# Reading a minibinder interface on a tetratricopeptide repeat protein

The target is a tetratricopeptide repeat group 5 domain-containing protein, and the sequence used here may be just one domain of it.

Target sequence: MWEQRITEVWERQDELSEEDFRVAVDDAVRDAPEAVAAFERAAAFDSTGHPDRAVPLYREALDLGLPGERRRRAVIQMASSLRNLGQPEIAVELLATEQDAGSDHLDGAVRAFLALALADVGREREAVSVALTALAPTLPRYQRSLGNYAKALVD

The binder is an 89-residue minibinder with two main helices and a long, acidic tail.

Starting design: SSSSSLSPADALAIVSLLLPLMKKGKISKKSNLGKLLGPILRELFISNGADDAVAELDAVMASDDDSSSSSSDDDDDDDSFDDDDDDDS

Structure prediction before any mutation:
């Protein structure tokens, strides 16, 4: 099944050259749903230093109706690639929209990459606010205090 | 429900963002927020095996080069996170 194949290819990433890894991903998803295949190919380019190739493929996957957790990952990873391409303003827009649109276990990742993109565009108070919002729930203490600081930064 | 979590990689990304801001003085290490963040960042760097970042944070926290205040014992500004604070004049 393509699900098992792609999992195994990612587990072996460090054993393969970058080009061989991209070829292995492409082969592993040959019979996967079209949106998923575009996403996995995008992630393969992204993780091997080709954000310029990754962004159009992430966008294709999203346009094809990529479902579930992969949809949120595609948004996050595309925004990260856009930052690497020197387009942090677009990354801010994507991640801010995503932060408002949903809630799941990837909320921390959305906020982390939003904070990075905000810092890149010089919106540093907002970046700190978002970072503290992401960080506070993970701590054994200070959750309320950090939440209050995060809110105050942008009030 | 309560499935929200921050992966080790994402936590490292966040703490790596905050450390440079403390170094630049954008988050004063002598403010109540800075004093709170120092130990938090240190623990997160240790948990993620980022030993170089721990050393860098320790150097920042030990430095006397904080432009916000010279008196560390009396530096207590936790009541207002500064939105437009120009108090160090």

The site on the target is largely helical and nonpolar. It includes A109, A112, L116, V128, A131, L132, L135 and L146, along with the aromatic Y142 and Y149 and the charged E124 and R125. All structures here are computer models, and every effect on binding is predicted from their interfaces rather than measured. Each trial edits the best design so far, called the working design, and is compared with it.

## Trial 1: Position 82

The edit is D to N at position 82, in the binder's tail, where the aspartate has no steady contact with the target.

The modelled interaction gets stronger, and N82 enters the working design. The asparagine finds no steady partner either. The edit removes a negative charge from a very acidic stretch, but the contacts do not explain the gain.

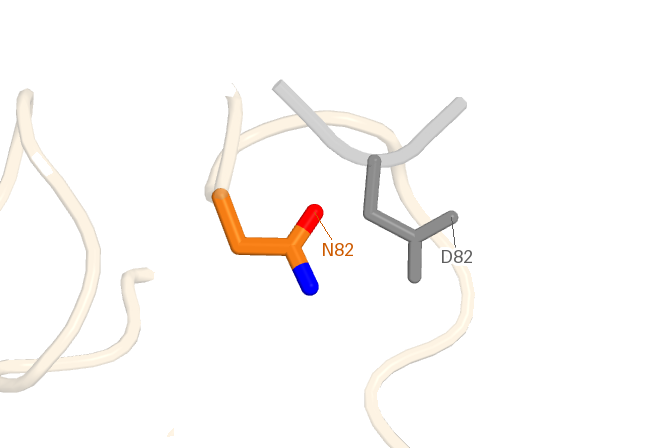
D to N at position 82, with the old binder overlaid on the new pose and the old side chain gray, the new one orange and no target residue (otherwise blue) near enough to draw. Only one of the repeated predictions is pictured each time, with dashes for its possible hydrogen bonds; the description keeps to bonds found in a majority of the models.

## Trial 2: Position 37

Here the edit is L to R at position 37, in the binder's second helix. The leucine rests against the target's L132.

This weakens the modelled interaction, so L37 stays. The arginine makes no lasting contact, and the binder shifts. Its I14 and V15 reach the target's L135 and its I40 meets Y142, while its L6, L33 and L36 lose T138, L132 and Y142, respectively. A long, charged side chain probably cannot reproduce the fit of leucine on this nonpolar patch.

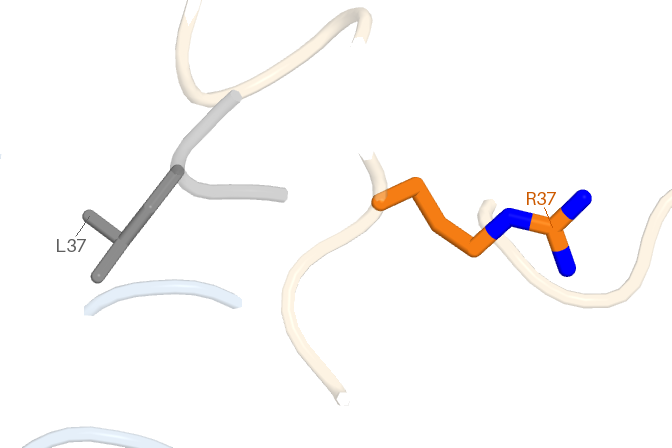
L to R at position 37, with the old binder overlaid on the new pose and no target residue within drawing range.

## Trial 3: Positions 3 and 33

This trial pairs S to D at position 3 with L to T at position 33. The binder's S3 lies in its opening loop without a steady partner, while L33, in the second helix, lies against the target's L132 and Y149.

The modelled interaction gets much weaker, and both edits are dropped. No reliable pose emerges, so there are no new contacts to read. Threonine is shorter and more polar than leucine and less at home in a helix, which makes it the likelier cause, though the pairing leaves that unproven.

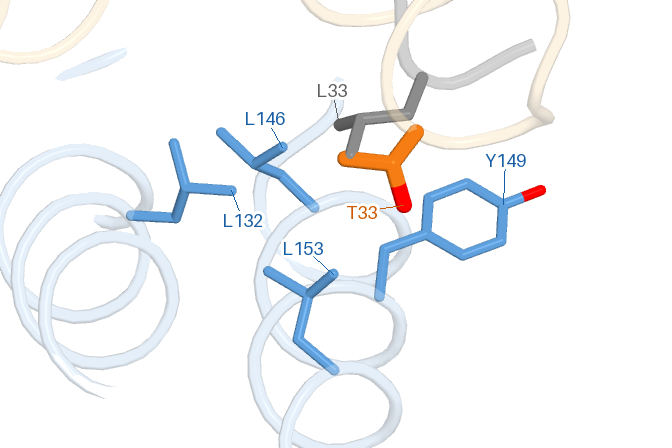
L to T at position 33, shown with the target's L132, L146, Y149 and L153.

## Trial 4: Positions 18 and 27

The edits are L to K at position 18, in the binder's first helix, and I to V at position 27, in the loop that follows. Both original residues touch the target's V128.

The result is a far weaker modelled interaction, and the working design is unchanged. The binder cannot be placed with confidence. Lysine brings a charge toward a nonpolar surface and valine shortens the reach to it, so either edit, or both, could undermine packing around V128.

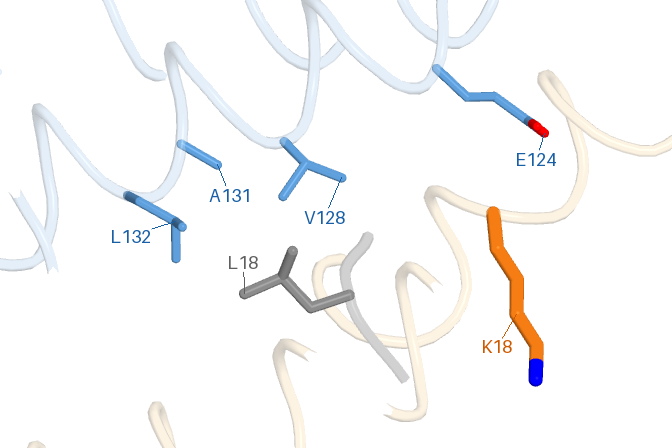
L to K at position 18, with the variant overlaid on the earlier pose beside the target's E124, V128, A131 and L132.

## Trial 5: Positions 18 and 81

L to I at position 18 comes with F to L at position 81. The binder's L18 contacts the target's V128, and F81, in the tail, leans on the target's L153.

The modelled interaction gets weaker, and neither edit is kept. I18 only grazes the target's L132, and L81 has no steady contact. The binder's S5 also loses H105, and its L37 loses L132. Isoleucine branches closer to the backbone than leucine and may fit less well here, but its effect cannot be separated from that of the tail edit.

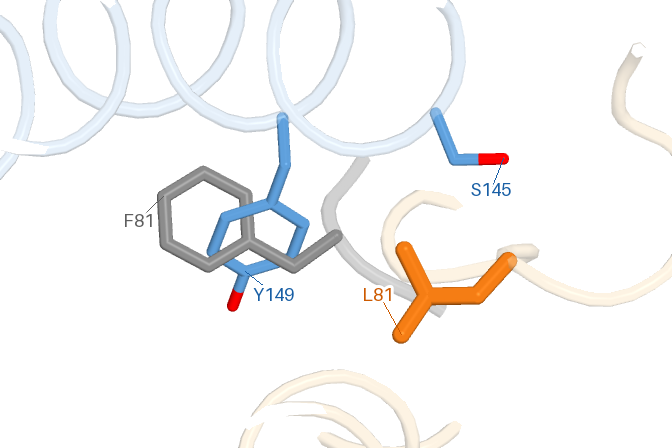
F to L at position 81, with the old binder overlaid on the new pose near the target's S145 and Y149.

## Trial 6: Position 27

The edit is I to Y at position 27, where the binder's isoleucine sits against the target's V128.

The modelled interaction weakens sharply, so I27 remains. There is no trustworthy pose to inspect. A plausible reading is that this spot suits a medium-sized aliphatic side chain and cannot take a broad ring with a polar tip.

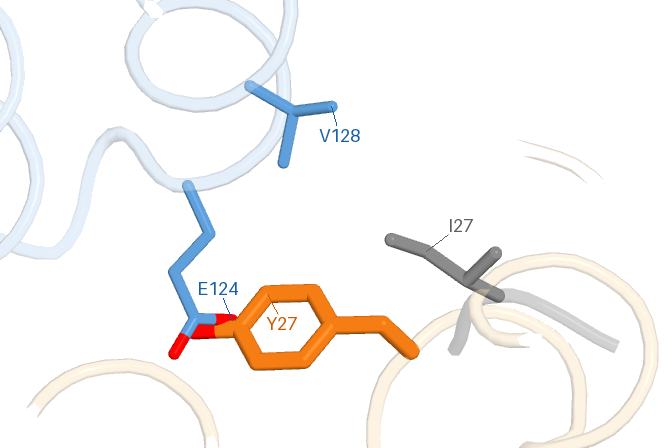
I to Y at position 27, with the variant overlaid on the earlier pose beside the target's E124 and V128.

## Trial 7: Position 37

This edit is L to I at position 37, replacing the binder leucine that meets the target's L132.

A much weaker modelled interaction follows, and the edit is discarded. No dependable pose is found. Since isoleucine is as large and as nonpolar as leucine, hydrophobicity alone seems insufficient. Taken with the arginine in trial 2, this suggests that leucine's shape matters, perhaps for the binder's own fold as well as the interface.

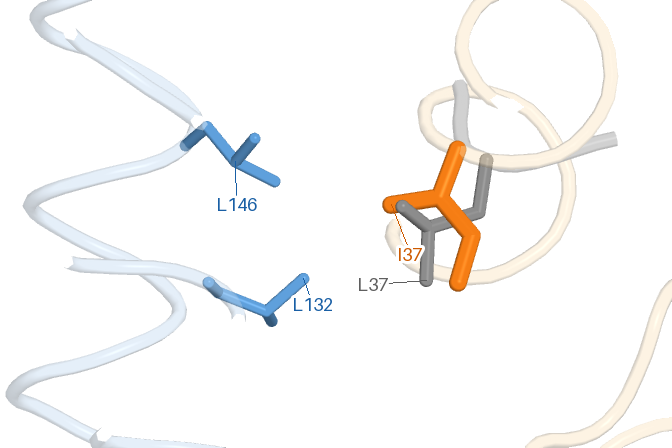
L to I at position 37, shown with the target's L132 and L146.

## Trial 8: Position 11

The edit is A to Q at position 11, in the binder's first helix. The alanine has no steady contact with the target.

The modelled interaction gets much stronger, and Q11 joins N82 in the working design. The glutamine lightly touches the target's L135 and T138. Its length probably lets it bridge a gap that alanine leaves open, with an amide suited to a threonine neighbour. Such light contact only partly explains so large a gain.

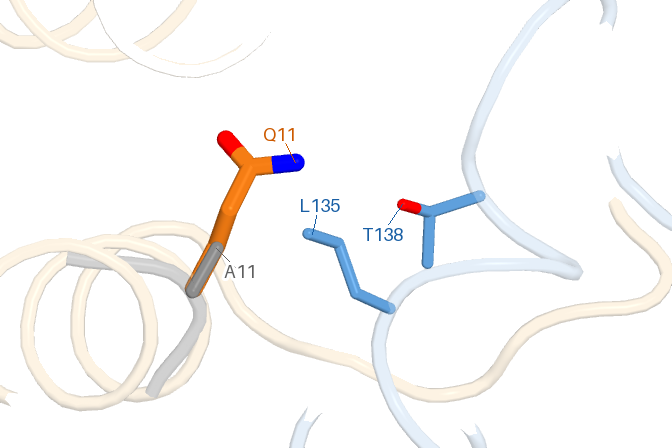
A to Q at position 11, shown with the target's L135 and T138.

## Trial 9: Position 81

The edit is F to S at position 81, where the binder's phenylalanine rests on the target's L153.

The modelled interaction comes out weaker, and F81 is retained. Serine makes no steady contact. At the other end of the binder, S4 and S5 lose the target's T138 and H105, although K26 gains packing against E124. Removing a large nonpolar side chain may cost the tail a foothold in this pose, but the distant changes make the cause uncertain.

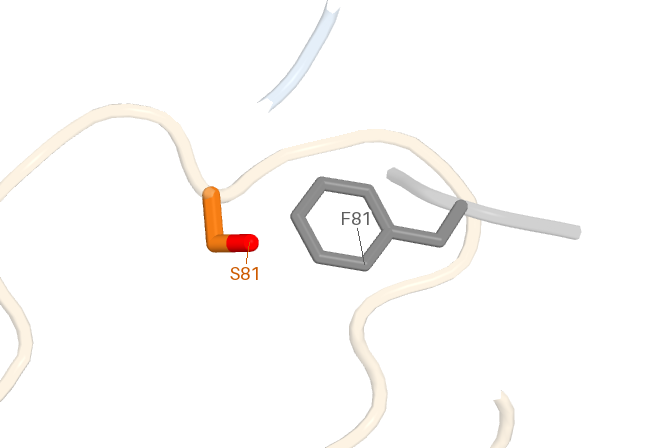
F to S at position 81, with the old binder overlaid on the new pose and no target residue close enough to appear.

## Trial 10: Positions 20 and 88

This trial combines P to R at position 20, in the binder's first helix, with D to L at position 88, in its tail. Neither original residue has a steady target contact.

Together they strengthen the modelled interaction, and both are carried forward. R20 brushes the target's L116 and A119, while L88 has no steady partner. The binder's V15, L18 and K26 gain packing on L135, A131 and E124, respectively, and its S4 and S5 lose T138 and H105. Replacing proline may let the helix settle better, and the tail sheds another negative charge, but neither edit can be credited alone.

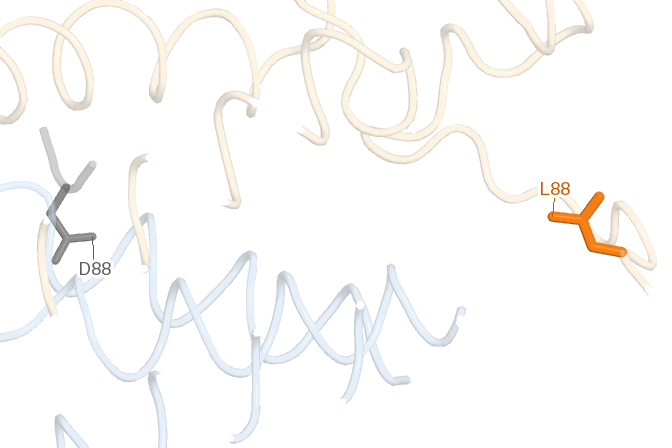
D to L at position 88, with the old binder overlaid on the new pose and no target residue near enough to show.

## Trial 11: Positions 27 and 46

The edits are I to L at position 27 and I to V at position 46. The binder's I27 touches the target's V128, while I46, in the second helix, has no steady target contact.

The modelled interaction is essentially unchanged, and the working design keeps both isoleucines. L27 still meets V128, and V46 remains without a partner. Unlike tyrosine, leucine preserves the size and aliphatic character of position 27, which probably explains the tolerance.

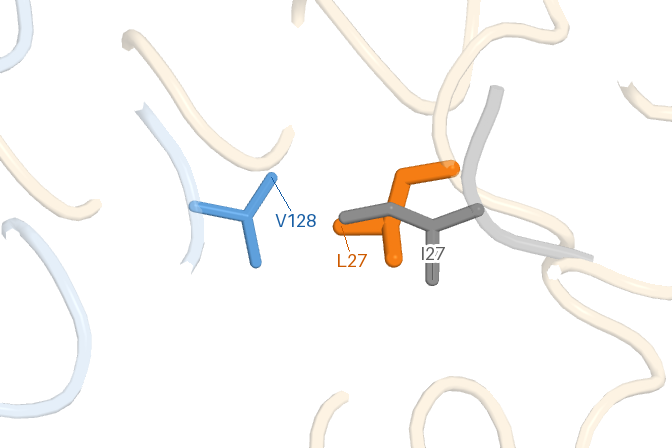
I to L at position 27, shown with the target's V128.

## Trial 12: Position 10

The edit is D to L at position 10, in the binder's first helix. The aspartate lies against the target's A109 and A112.

The modelled interaction holds about level, so D10 stays. Leucine keeps those contacts and adds the target's F113, and the binder's Q11 forms a hydrogen bond to T138. Leucine looks like the better chemical match, yet the added contacts bring no clear predicted benefit, perhaps because this position is partly exposed to water.

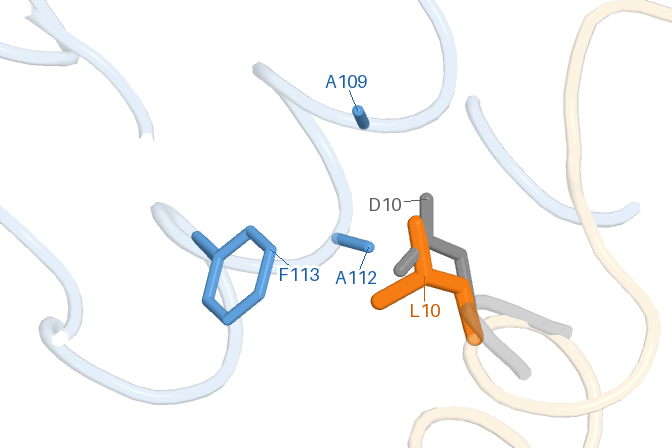
D to L at position 10, shown with the target's A109, A112 and F113.

## Trial 13: Positions 15 and 33

V to W at position 15 is paired with L to W at position 33. The binder's V15 contacts the target's L135, and its L33 contacts L132 and Y149.

The modelled interaction becomes far weaker, and both edits are left behind. The pose moves: W15 still touches L135, while W33 keeps Y149 but trades L132 for L146. The binder's L18 gains L132, but its L6 and D10 lose T138 and A109. The bulky rings may force the helices out of their close fit, though the trial cannot say which is responsible.

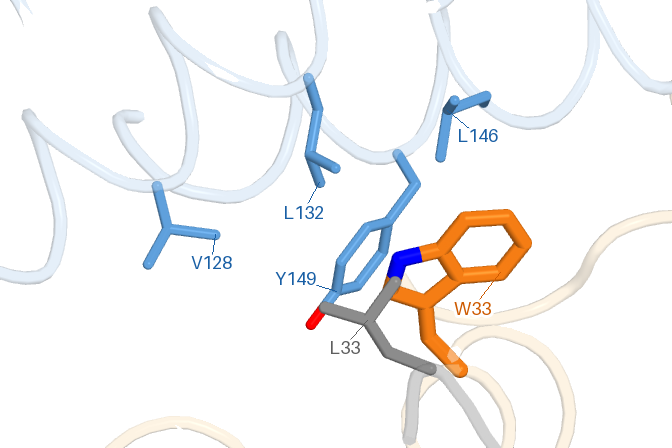
L to W at position 33, shown with the target's V128, L132, L146 and Y149.

## Trial 14: Position 32

The edit is N to M at position 32, in the binder's second helix, where the asparagine just reaches the target's Y149.

Little changes in the modelled interaction, and N32 is kept. Methionine also only skims Y149, and the hydrogen bond from the binder's Q11 to T138 appears again. Position 32 probably lies too near the rim for a more nonpolar side chain to matter.

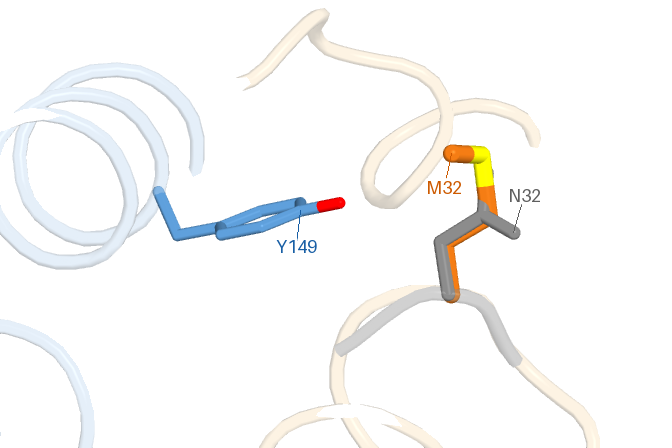
N to M at position 32, shown with the target's Y149.

## Trial 15: Position 81

The edit is F to M at position 81. In the current working design, this binder phenylalanine no longer has a steady target contact.

The modelled interaction stays about the same, and the edit is not adopted. The pose shifts, with methionine lightly touching the target's R141, Y142 and S145. Methionine may retain enough nonpolar bulk, or the position may simply matter less now that the L153 contact is gone.

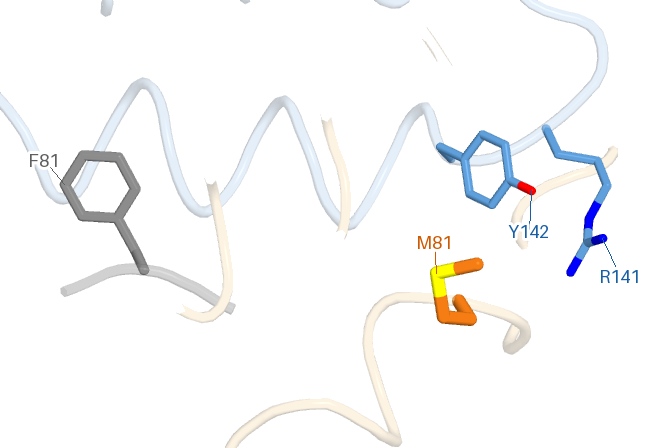
F to M at position 81, with the old binder overlaid on the new pose near the target's R141 and Y142.

## The resulting design

The best design overall comes from trial 10. It carries A to Q at position 11, P to R at position 20, D to N at position 82 and D to L at position 88. Its modelled interaction is much stronger than that of the starting design, and its interface is predicted with confidence.

Final design: SSSSSLSPADQLAIVSLLLRLMKKGKISKKSNLGKLLGPILRELFISNGADDAVAELDAVMASDDDSSSSSSDDDDDDDSFNDDDDDLS

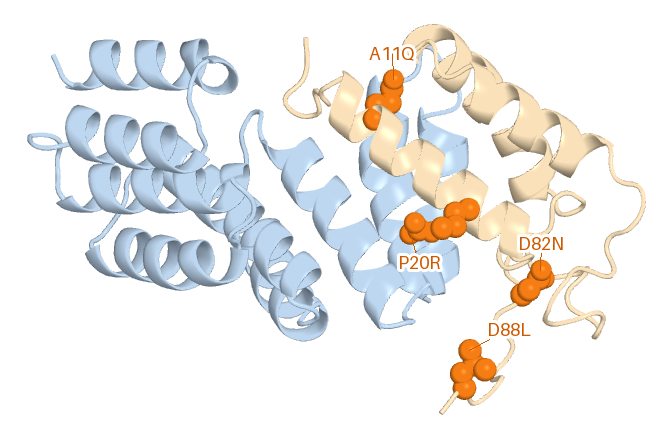
The whole final complex, with the target in pale blue, the binder in pale orange and side chains that differ from the start as orange spheres.

## What this target wants from a binder

The predictions favor two helices presenting medium-sized aliphatic side chains. On the binder's first helix, I14, V15, L17 and L18 cover the target's A112, A115, L116, V128, A131 and L135. On the second, L33, L36, I40 and L44 cover L132, L135, L139, Y142, L146 and Y149. The binder's K26 and D79 form salt bridges with the target's E124 and R125. Many of these positions are never edited, so their roles rest on modelled contacts alone.

Among the edited binder positions, the predictions favor glutamine at 11, isoleucine or leucine at 27, and leucine at 37, even though L37's contact with L132 does not persist in the final model. They also favor N82 and the pair R20 and L88, for less clear reasons. Extra hydrophobicity at 10 or 32 brings no clear predicted gain.

The predictions argue against tyrosine at 27, arginine or isoleucine at 37, and serine at 81 while that position contacts the target. Evidence from paired edits also supports leaving V15, L18 and L33 alone. Across this nonpolar core, matching side-chain size and shape appears to matter more than adding bulk.